# Reading a minibinder interface on DNA polymerase III subunit chi

The target was the chi subunit of DNA polymerase III from Rhodospirillales, or possibly one domain of it. Its site combined helices and loops, with exposed tryptophans set among prolines, histidines and aspartates.

Target sequence: MSEIGFYHLTRTGLAAALPALLGRTLAAGEKAVVVCADANQMAALDDTLWQADWLPHGTAQTPHPEWQPVYLTMTTENPAGARFLFRLGGAEAPEEGFARVFDLFDGNSEAETLAARQRWRAAKEAGHSLTYWKQEDNGWVKAG

Starting minibinder, 83 residues: SYLKARAISLLSEILKLLERGDPADYKRIRELIKELIEVFKDPEFSELFSEQQISTLEDFANDPNADPEKIAAVIAALLSRVA

Backbone model:
Amino acid sequence: MSEIGFYHLTRTGLAAALPALLGRTLAAGEKAVVVCADANQMAALDDTLWQADWLPHGTAQTPHPEWQPVYLTMTTENPAGARFLFRLGGAEAPEEGFARVFDLFDGNSEAETLAARQRWRAAKEAGHSLTYWKQEDNGWVKAG
Amino acid sequence: SYLKARAISLLSEILKLLERGDPADYKRIRELIKELIEVFKDPEFSELFSEQQISTLEDFANDPNADPEKIAAVIAALLSRVA
Repeated sequence: MSEIGFYHLTRTGLAAALPALLGRTLAAGEKAVVVCADANQMAALDDTLWQADWLPHGTAQTPHPEWQPVYLTMTTENPAGARFLFRLGGAEAPEEGFARVFDLFDGNSEAETLAARQRWRAAKEAGHSLTYWKQEDNGWVKAG
Repeated sequence: SYLKARAISLLSEILKLLERGDPADYKRIRELIKELIEVFKDPEFSELFSEQQISTLEDFANDPNADPEKIAAVIAALLSRVA
């Protein structure tokens, strides 16, 4: 059983939204695995997290990935035993073993929105606790 | 360059000490971080690191109670960026 938040990106992209959510995760004393949709997205986010208030993070190429509070990947490994999972752009990442899941999808993409709706239905049928977050000009608003 | 090689050497030594996890080494780690800060202040690194990143290292170097896990995460990430 996981808490799954669906984050509907409508105003900004991942580069603006993700650092804030990860910053809150670290402030709560939690660790995160971020599962990226492809290698280009992962490389861009690696750069973004380095520059945006410098969020400590690693990849499979980082020495001691188990020390990193944020781990970027395209697969399902979890070297630090993080309890929070971030799924980006419909990346295949099972919620099993995570206390909380952040499912971020591009609201300006019909395909990503449709795929997110399918994941929502499957998660509801599996009995997960779901929350829907709508992006507004000054942050996230719970809308269901 | 010489400064890049020195930064890698300092980061590698700090990582070895952090891997051992011996509190007796924490003063030495802080001394090595101070040396690292001086290397990173050189203009060769000005586009790689921000003032915030340098300030974070200064905080580690000057706080004997700094969390070793936070230091370890930062040092490993820095090594991957410099190398």

Every structure and outcome here came from computation, so "better" and "worse" describe predictions rather than measured affinities.

In the starting model, binder residues F49, Q53, T56, V74 and L78 gathered around the target's W50 and W54, while L15, E19 and A72 met target W67. Binder R81 formed a salt bridge with target D47. Each variant applied its swaps to the running best binder.

## 1. Q53H

Q53H, in helix 4, was predicted to bind better. Like glutamine, histidine lay against target W50 and W54 and hydrogen-bonded to the W50 backbone, but it also bonded to the W50 side chain. Next door, binder Q52 gained a hydrogen bond to the target's W54 backbone. A flat, polar ring may suit these tryptophans, and H53 was carried forward.

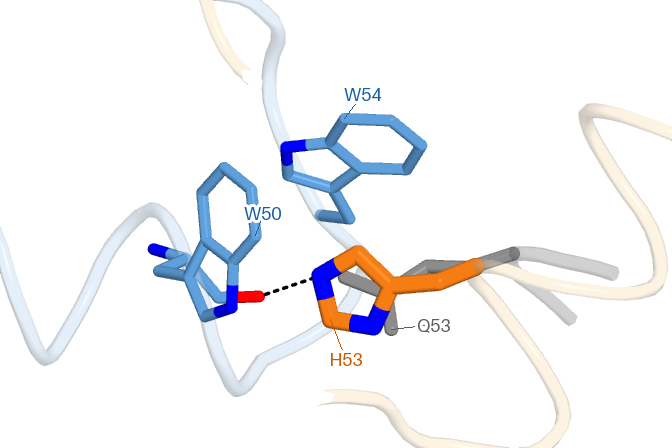
Q53H beside target W50 and W54, with the old side chain gray, the new one orange and target residues blue. Only one of the repeated predictions is pictured each time, with dashes for its possible hydrogen bonds; the description keeps to bonds found in a majority of the models.

## 2. L79Y

L79Y, in helix 5, was expected to help. Leucine had only grazed target P63, whereas tyrosine rested against it, and binder L18 gained contact with target W67. Aromatic rings often pair well with proline, which may explain the gain. Y79 joined the running best.

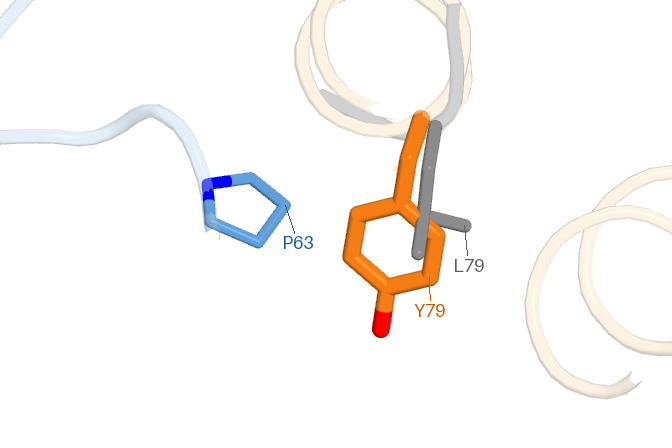
L79Y beside target P63.

## 3. S80Q

The helix 5 swap S80Q was predicted to be neutral. Glutamine kept serine's contact with target T62, reached Q61 and hydrogen-bonded to T59 and T62. Those bonds may only have repaid the cost of ordering a flexible side chain and stripping away its water. S80 stayed.

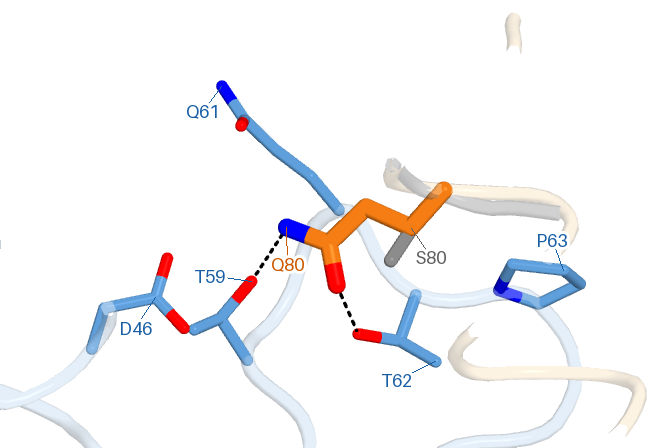
S80Q with target T59, Q61 and T62.

## 4. A73T

A73T, also in helix 5, was predicted to bind worse. Threonine preserved alanine's backbone hydrogen bond to target Q68, added a bond to the W67 backbone and touched P69. Elsewhere, binder H53 lost its bond to the target's W50 side chain. The branched residue may have nudged the binder out of position, and it was dropped.

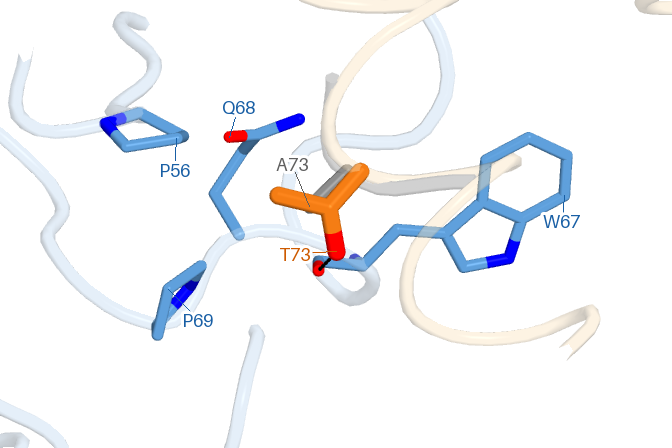
A73T with target P56, W67, Q68 and P69.

## 5. A73W

A73W was predicted to be highly damaging. Tryptophan kept the bond to target Q68, bonded to the W67 backbone and leaned against P56 and P69. These added contacts did not explain the result, though a large ring might strain a spot where the binder's backbone comes close to the target. Alanine remained.

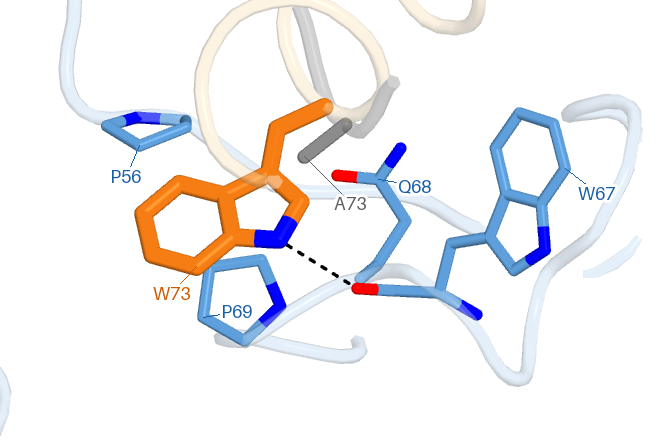
A73W among target P56, W67, Q68 and P69.

## 6. A73H

With A73H, the design was predicted to bind far worse. The binder could not be placed reliably, leaving no trustworthy contacts to compare with alanine's bond to target Q68. Taken together, the swaps here suggested little room for a larger side chain, and A73 was retained.

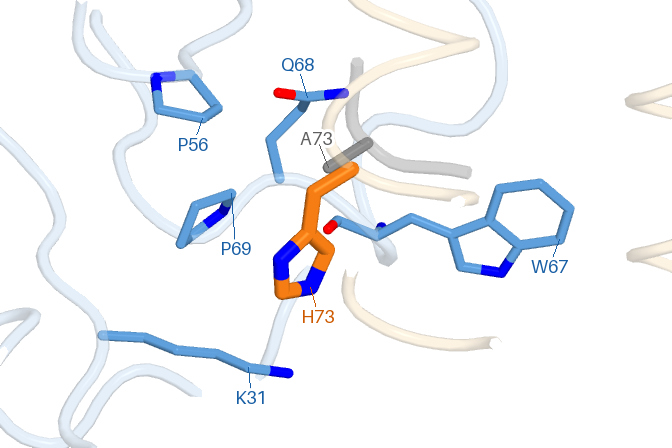
A73H with target K31, P56, W67, Q68 and P69.

## 7. L18F

L18F, in helix 1, was predicted to be tolerated, with no real change. Leucine and phenylalanine both sat against target W67, so either hydrophobic shape seemed adequate. The running best kept L18.

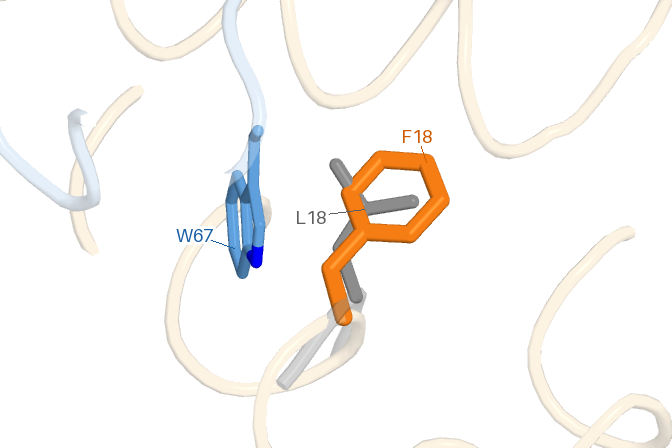
L18F beside target W67.

## 8. F49A/H53S

F49A/H53S was expected to hurt badly. In the loop before helix 4, alanine lost phenylalanine's contact with target W50. Serine gave up histidine's hydrogen bonds and only skimmed W50 and W54. Binder R81 also lost its bond to the target's D46 backbone, although L15 and A77 gained contacts.

Shrinking both residues probably left the tryptophans poorly covered, but neither swap was tested alone. Both were discarded.

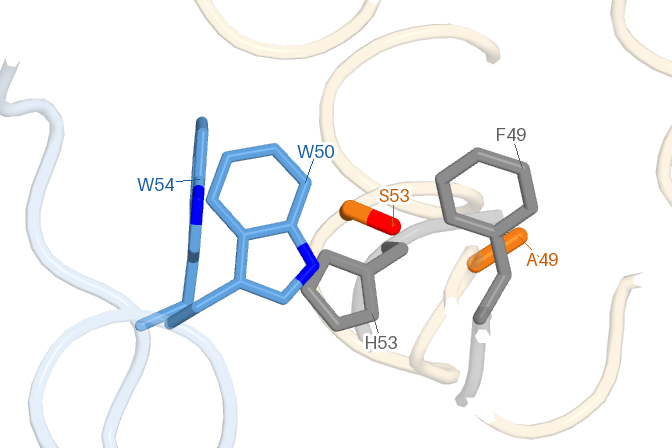
F49A/H53S with target W50 and W54.

## 9. A77N

A77N, in helix 5, was predicted to be beneficial. Alanine had scarcely reached the target. Asparagine nestled against target W50 and H57 and hydrogen-bonded to W54 and to both the side chain and backbone of H57. Binder L15, L48 and L57 gained packing contacts, while R81 lost its bond to the target's D46 backbone.

An amide can both donate and accept hydrogen bonds, which likely suited this underfilled space with polar edges. N77 entered the running best.

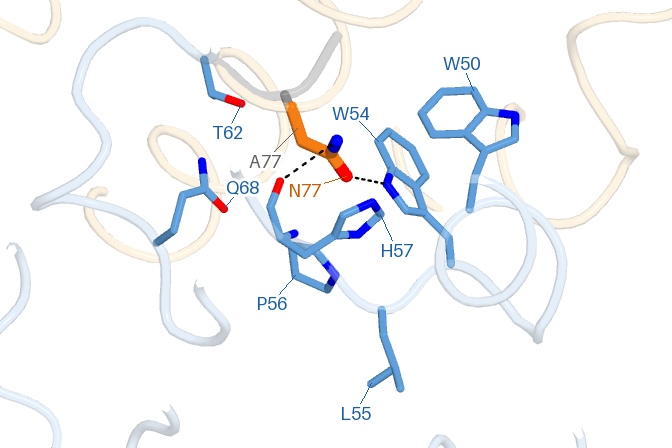
A77N among target W50, W54, P56 and H57.

## 10. L15I

The helix 1 swap L15I was predicted to be advantageous. Leucine had touched target P63 and W67, whereas isoleucine touched only W67 in this model. The contacts offered no clear reason for the improvement. I15 was carried forward.

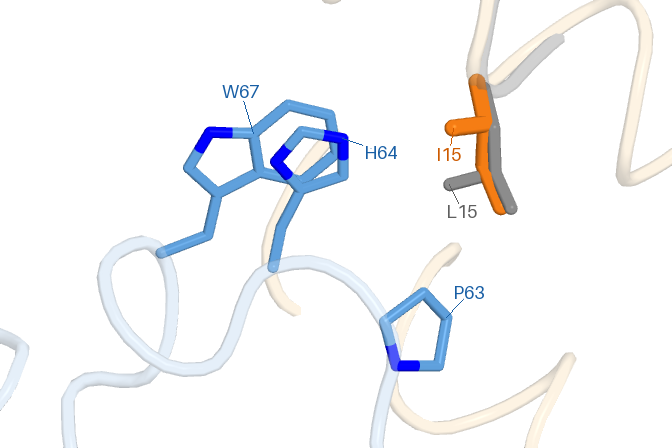
L15I with target P63, H64 and W67.

## 11. H53I/N77E

H53I/N77E was predicted to be strongly deleterious. Isoleucine stayed against target W50 and W54 but lacked histidine's hydrogen bond to the W50 backbone. Glutamate reproduced asparagine's contacts. Elsewhere, binder V74 lost touch with target P56, while Q52, A73 and R81 gained interactions.

The missing bond, a partly buried negative charge at position 77, or both could have been responsible. Neither swap was kept.

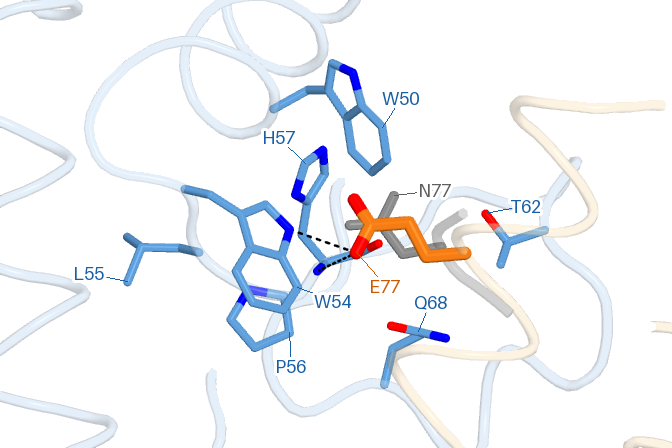
N77E among target W50, W54, P56 and H57.

## 12. H53L/Y79W

The variant H53L/Y79W was predicted to bind worse. Leucine held on to target W54 but lost both packing and hydrogen bonding with W50, while tryptophan met target P63 as tyrosine had. Hydrogen bonds from binder L48 to target W50 and from binder N77 to the target's H57 side chain also disappeared.

The losses suggested trouble at position 53, though Y79W could have contributed. The running best was unchanged.

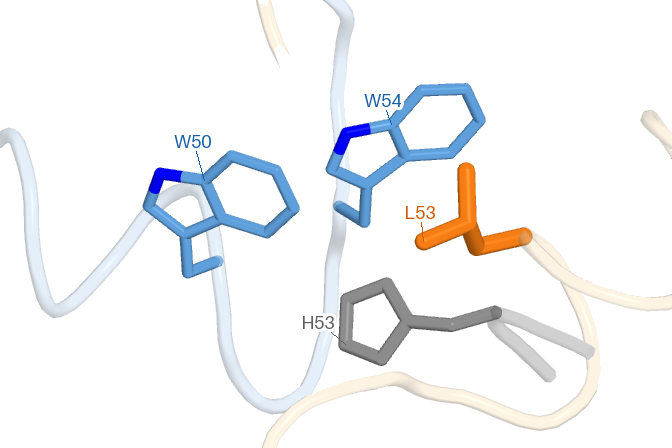
H53L beside target W50 and W54.

## 13. F49I/A76G

Together, F49I/A76G was expected to help. Isoleucine maintained the loop's contact with target W50. In helix 5, alanine had rested on target P63 and W67, whereas glycine only brushed T62, P63 and Q68. Binder Q52 gained packing and a hydrogen bond with target W54, and R81 recovered its bond to the target's D46 backbone.

Trimming these residues may have let their neighbors settle closer, but the credit could not be divided. Both swaps were carried forward.

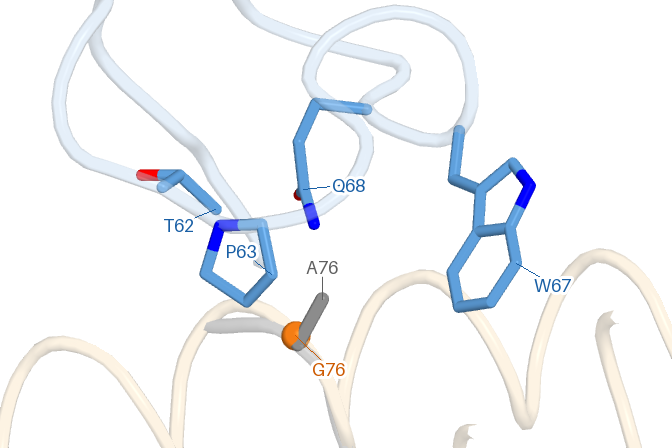
A76G with target T62, P63, W67 and Q68.

## 14. R81Y

R81Y, near the end of helix 5, was predicted to be deleterious. Tyrosine still lay against target W50 and hydrogen-bonded to D46, but arginine's salt bridges to D46 and D47 were gone. Binder Q52 also lost its packing against target W54. Neutral hydrogen bonding apparently could not replace a positive charge beside these aspartates, and R81 stayed.

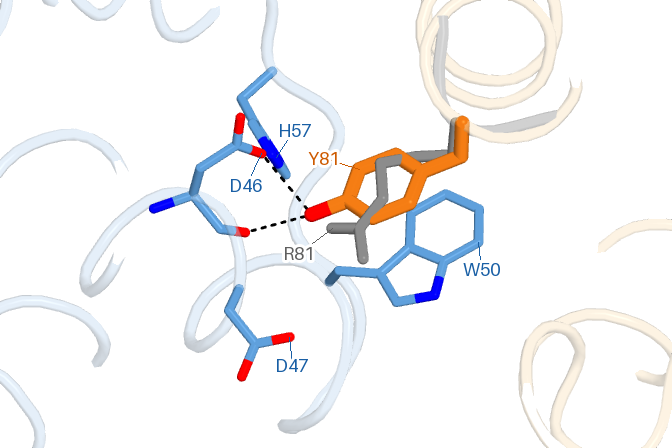
R81Y with target D46, D47, W50 and H57.

## 15. S80A

S80A was expected to make little difference. Serine made only glancing contact with target T62 at this stage, and alanine sat more fully against it. As with S80Q, the position seemed to contribute little. Serine was retained.

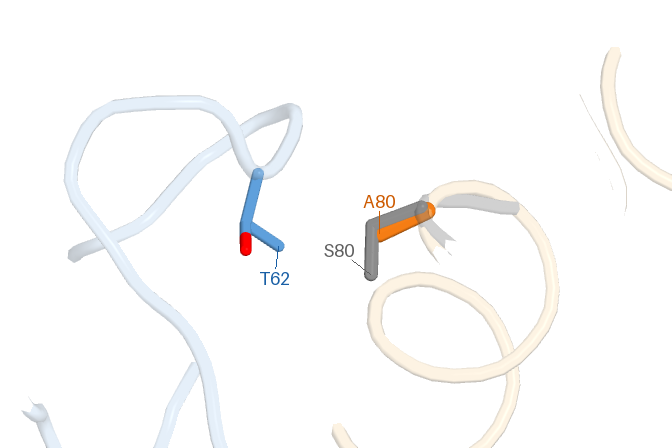
S80A beside target T62.

## 16. R81L

R81L was predicted to bind far worse. Leucine kept contact with target W50 but lost the salt bridges and the bond to the D46 backbone. Binder L48 and I49 also came away from W50. Unlike tyrosine, leucine offered the aspartates no polar group, which may explain the steeper fall. The swap was dropped.

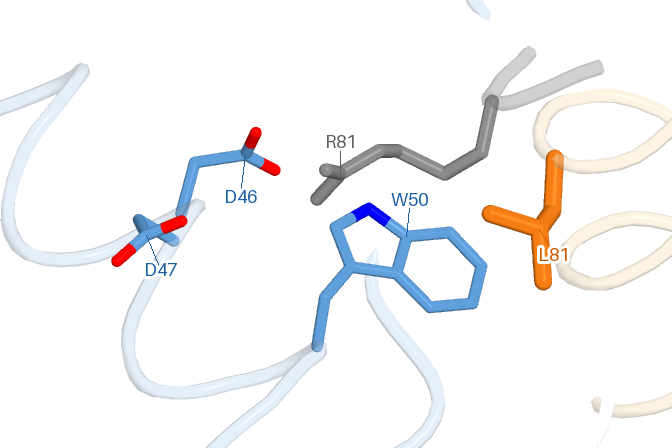
R81L with target D46, D47 and W50.

## What this target wants

The best design overall carried L15I/F49I/Q53H/A76G/N77/L79Y, where N77 came from the A77N swap. It was predicted to bind far better than the start, with a confidently modelled interface.

Final sequence: SYLKARAISLLSEIIKLLERGDPADYKRIRELIKELIEVFKDPEFSELISEQHISTLEDFANDPNADPEKIAAVIGNLYSRVA

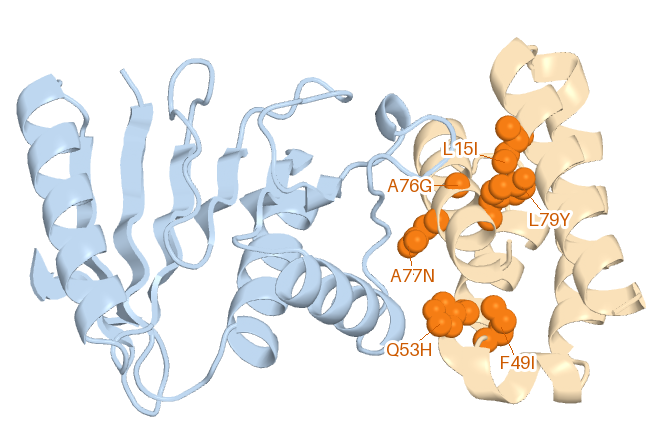
The final complex, with the target pale blue, the binder pale orange and side chains that differ from the start as orange spheres.

The predictions favored hydrophobic cover for target W50 and W54, supplied by binder L48, I49, V74 and L78, with polar partners set among them: histidine at 53 and a neutral amide at 77. They also favored a positively charged arginine at 81, facing target D46 and D47. Around target P63 and W67, the preferred binder had isoleucine at 15, a hydrophobic residue at 18 and tyrosine at 79. Position 73 did best as a small alanine, and glycine at 76 was favored in combination with I49. Position 80 was permissive.

The predictions argued against enlarging position 73, removing the charge at 81 or shrinking 49 and 53 together. Every variant that replaced H53 also fared worse, although each carried another swap. Extra contacts alone were a poor guide, since they accompanied a predicted gain at 77, no change at 80 and losses at 73.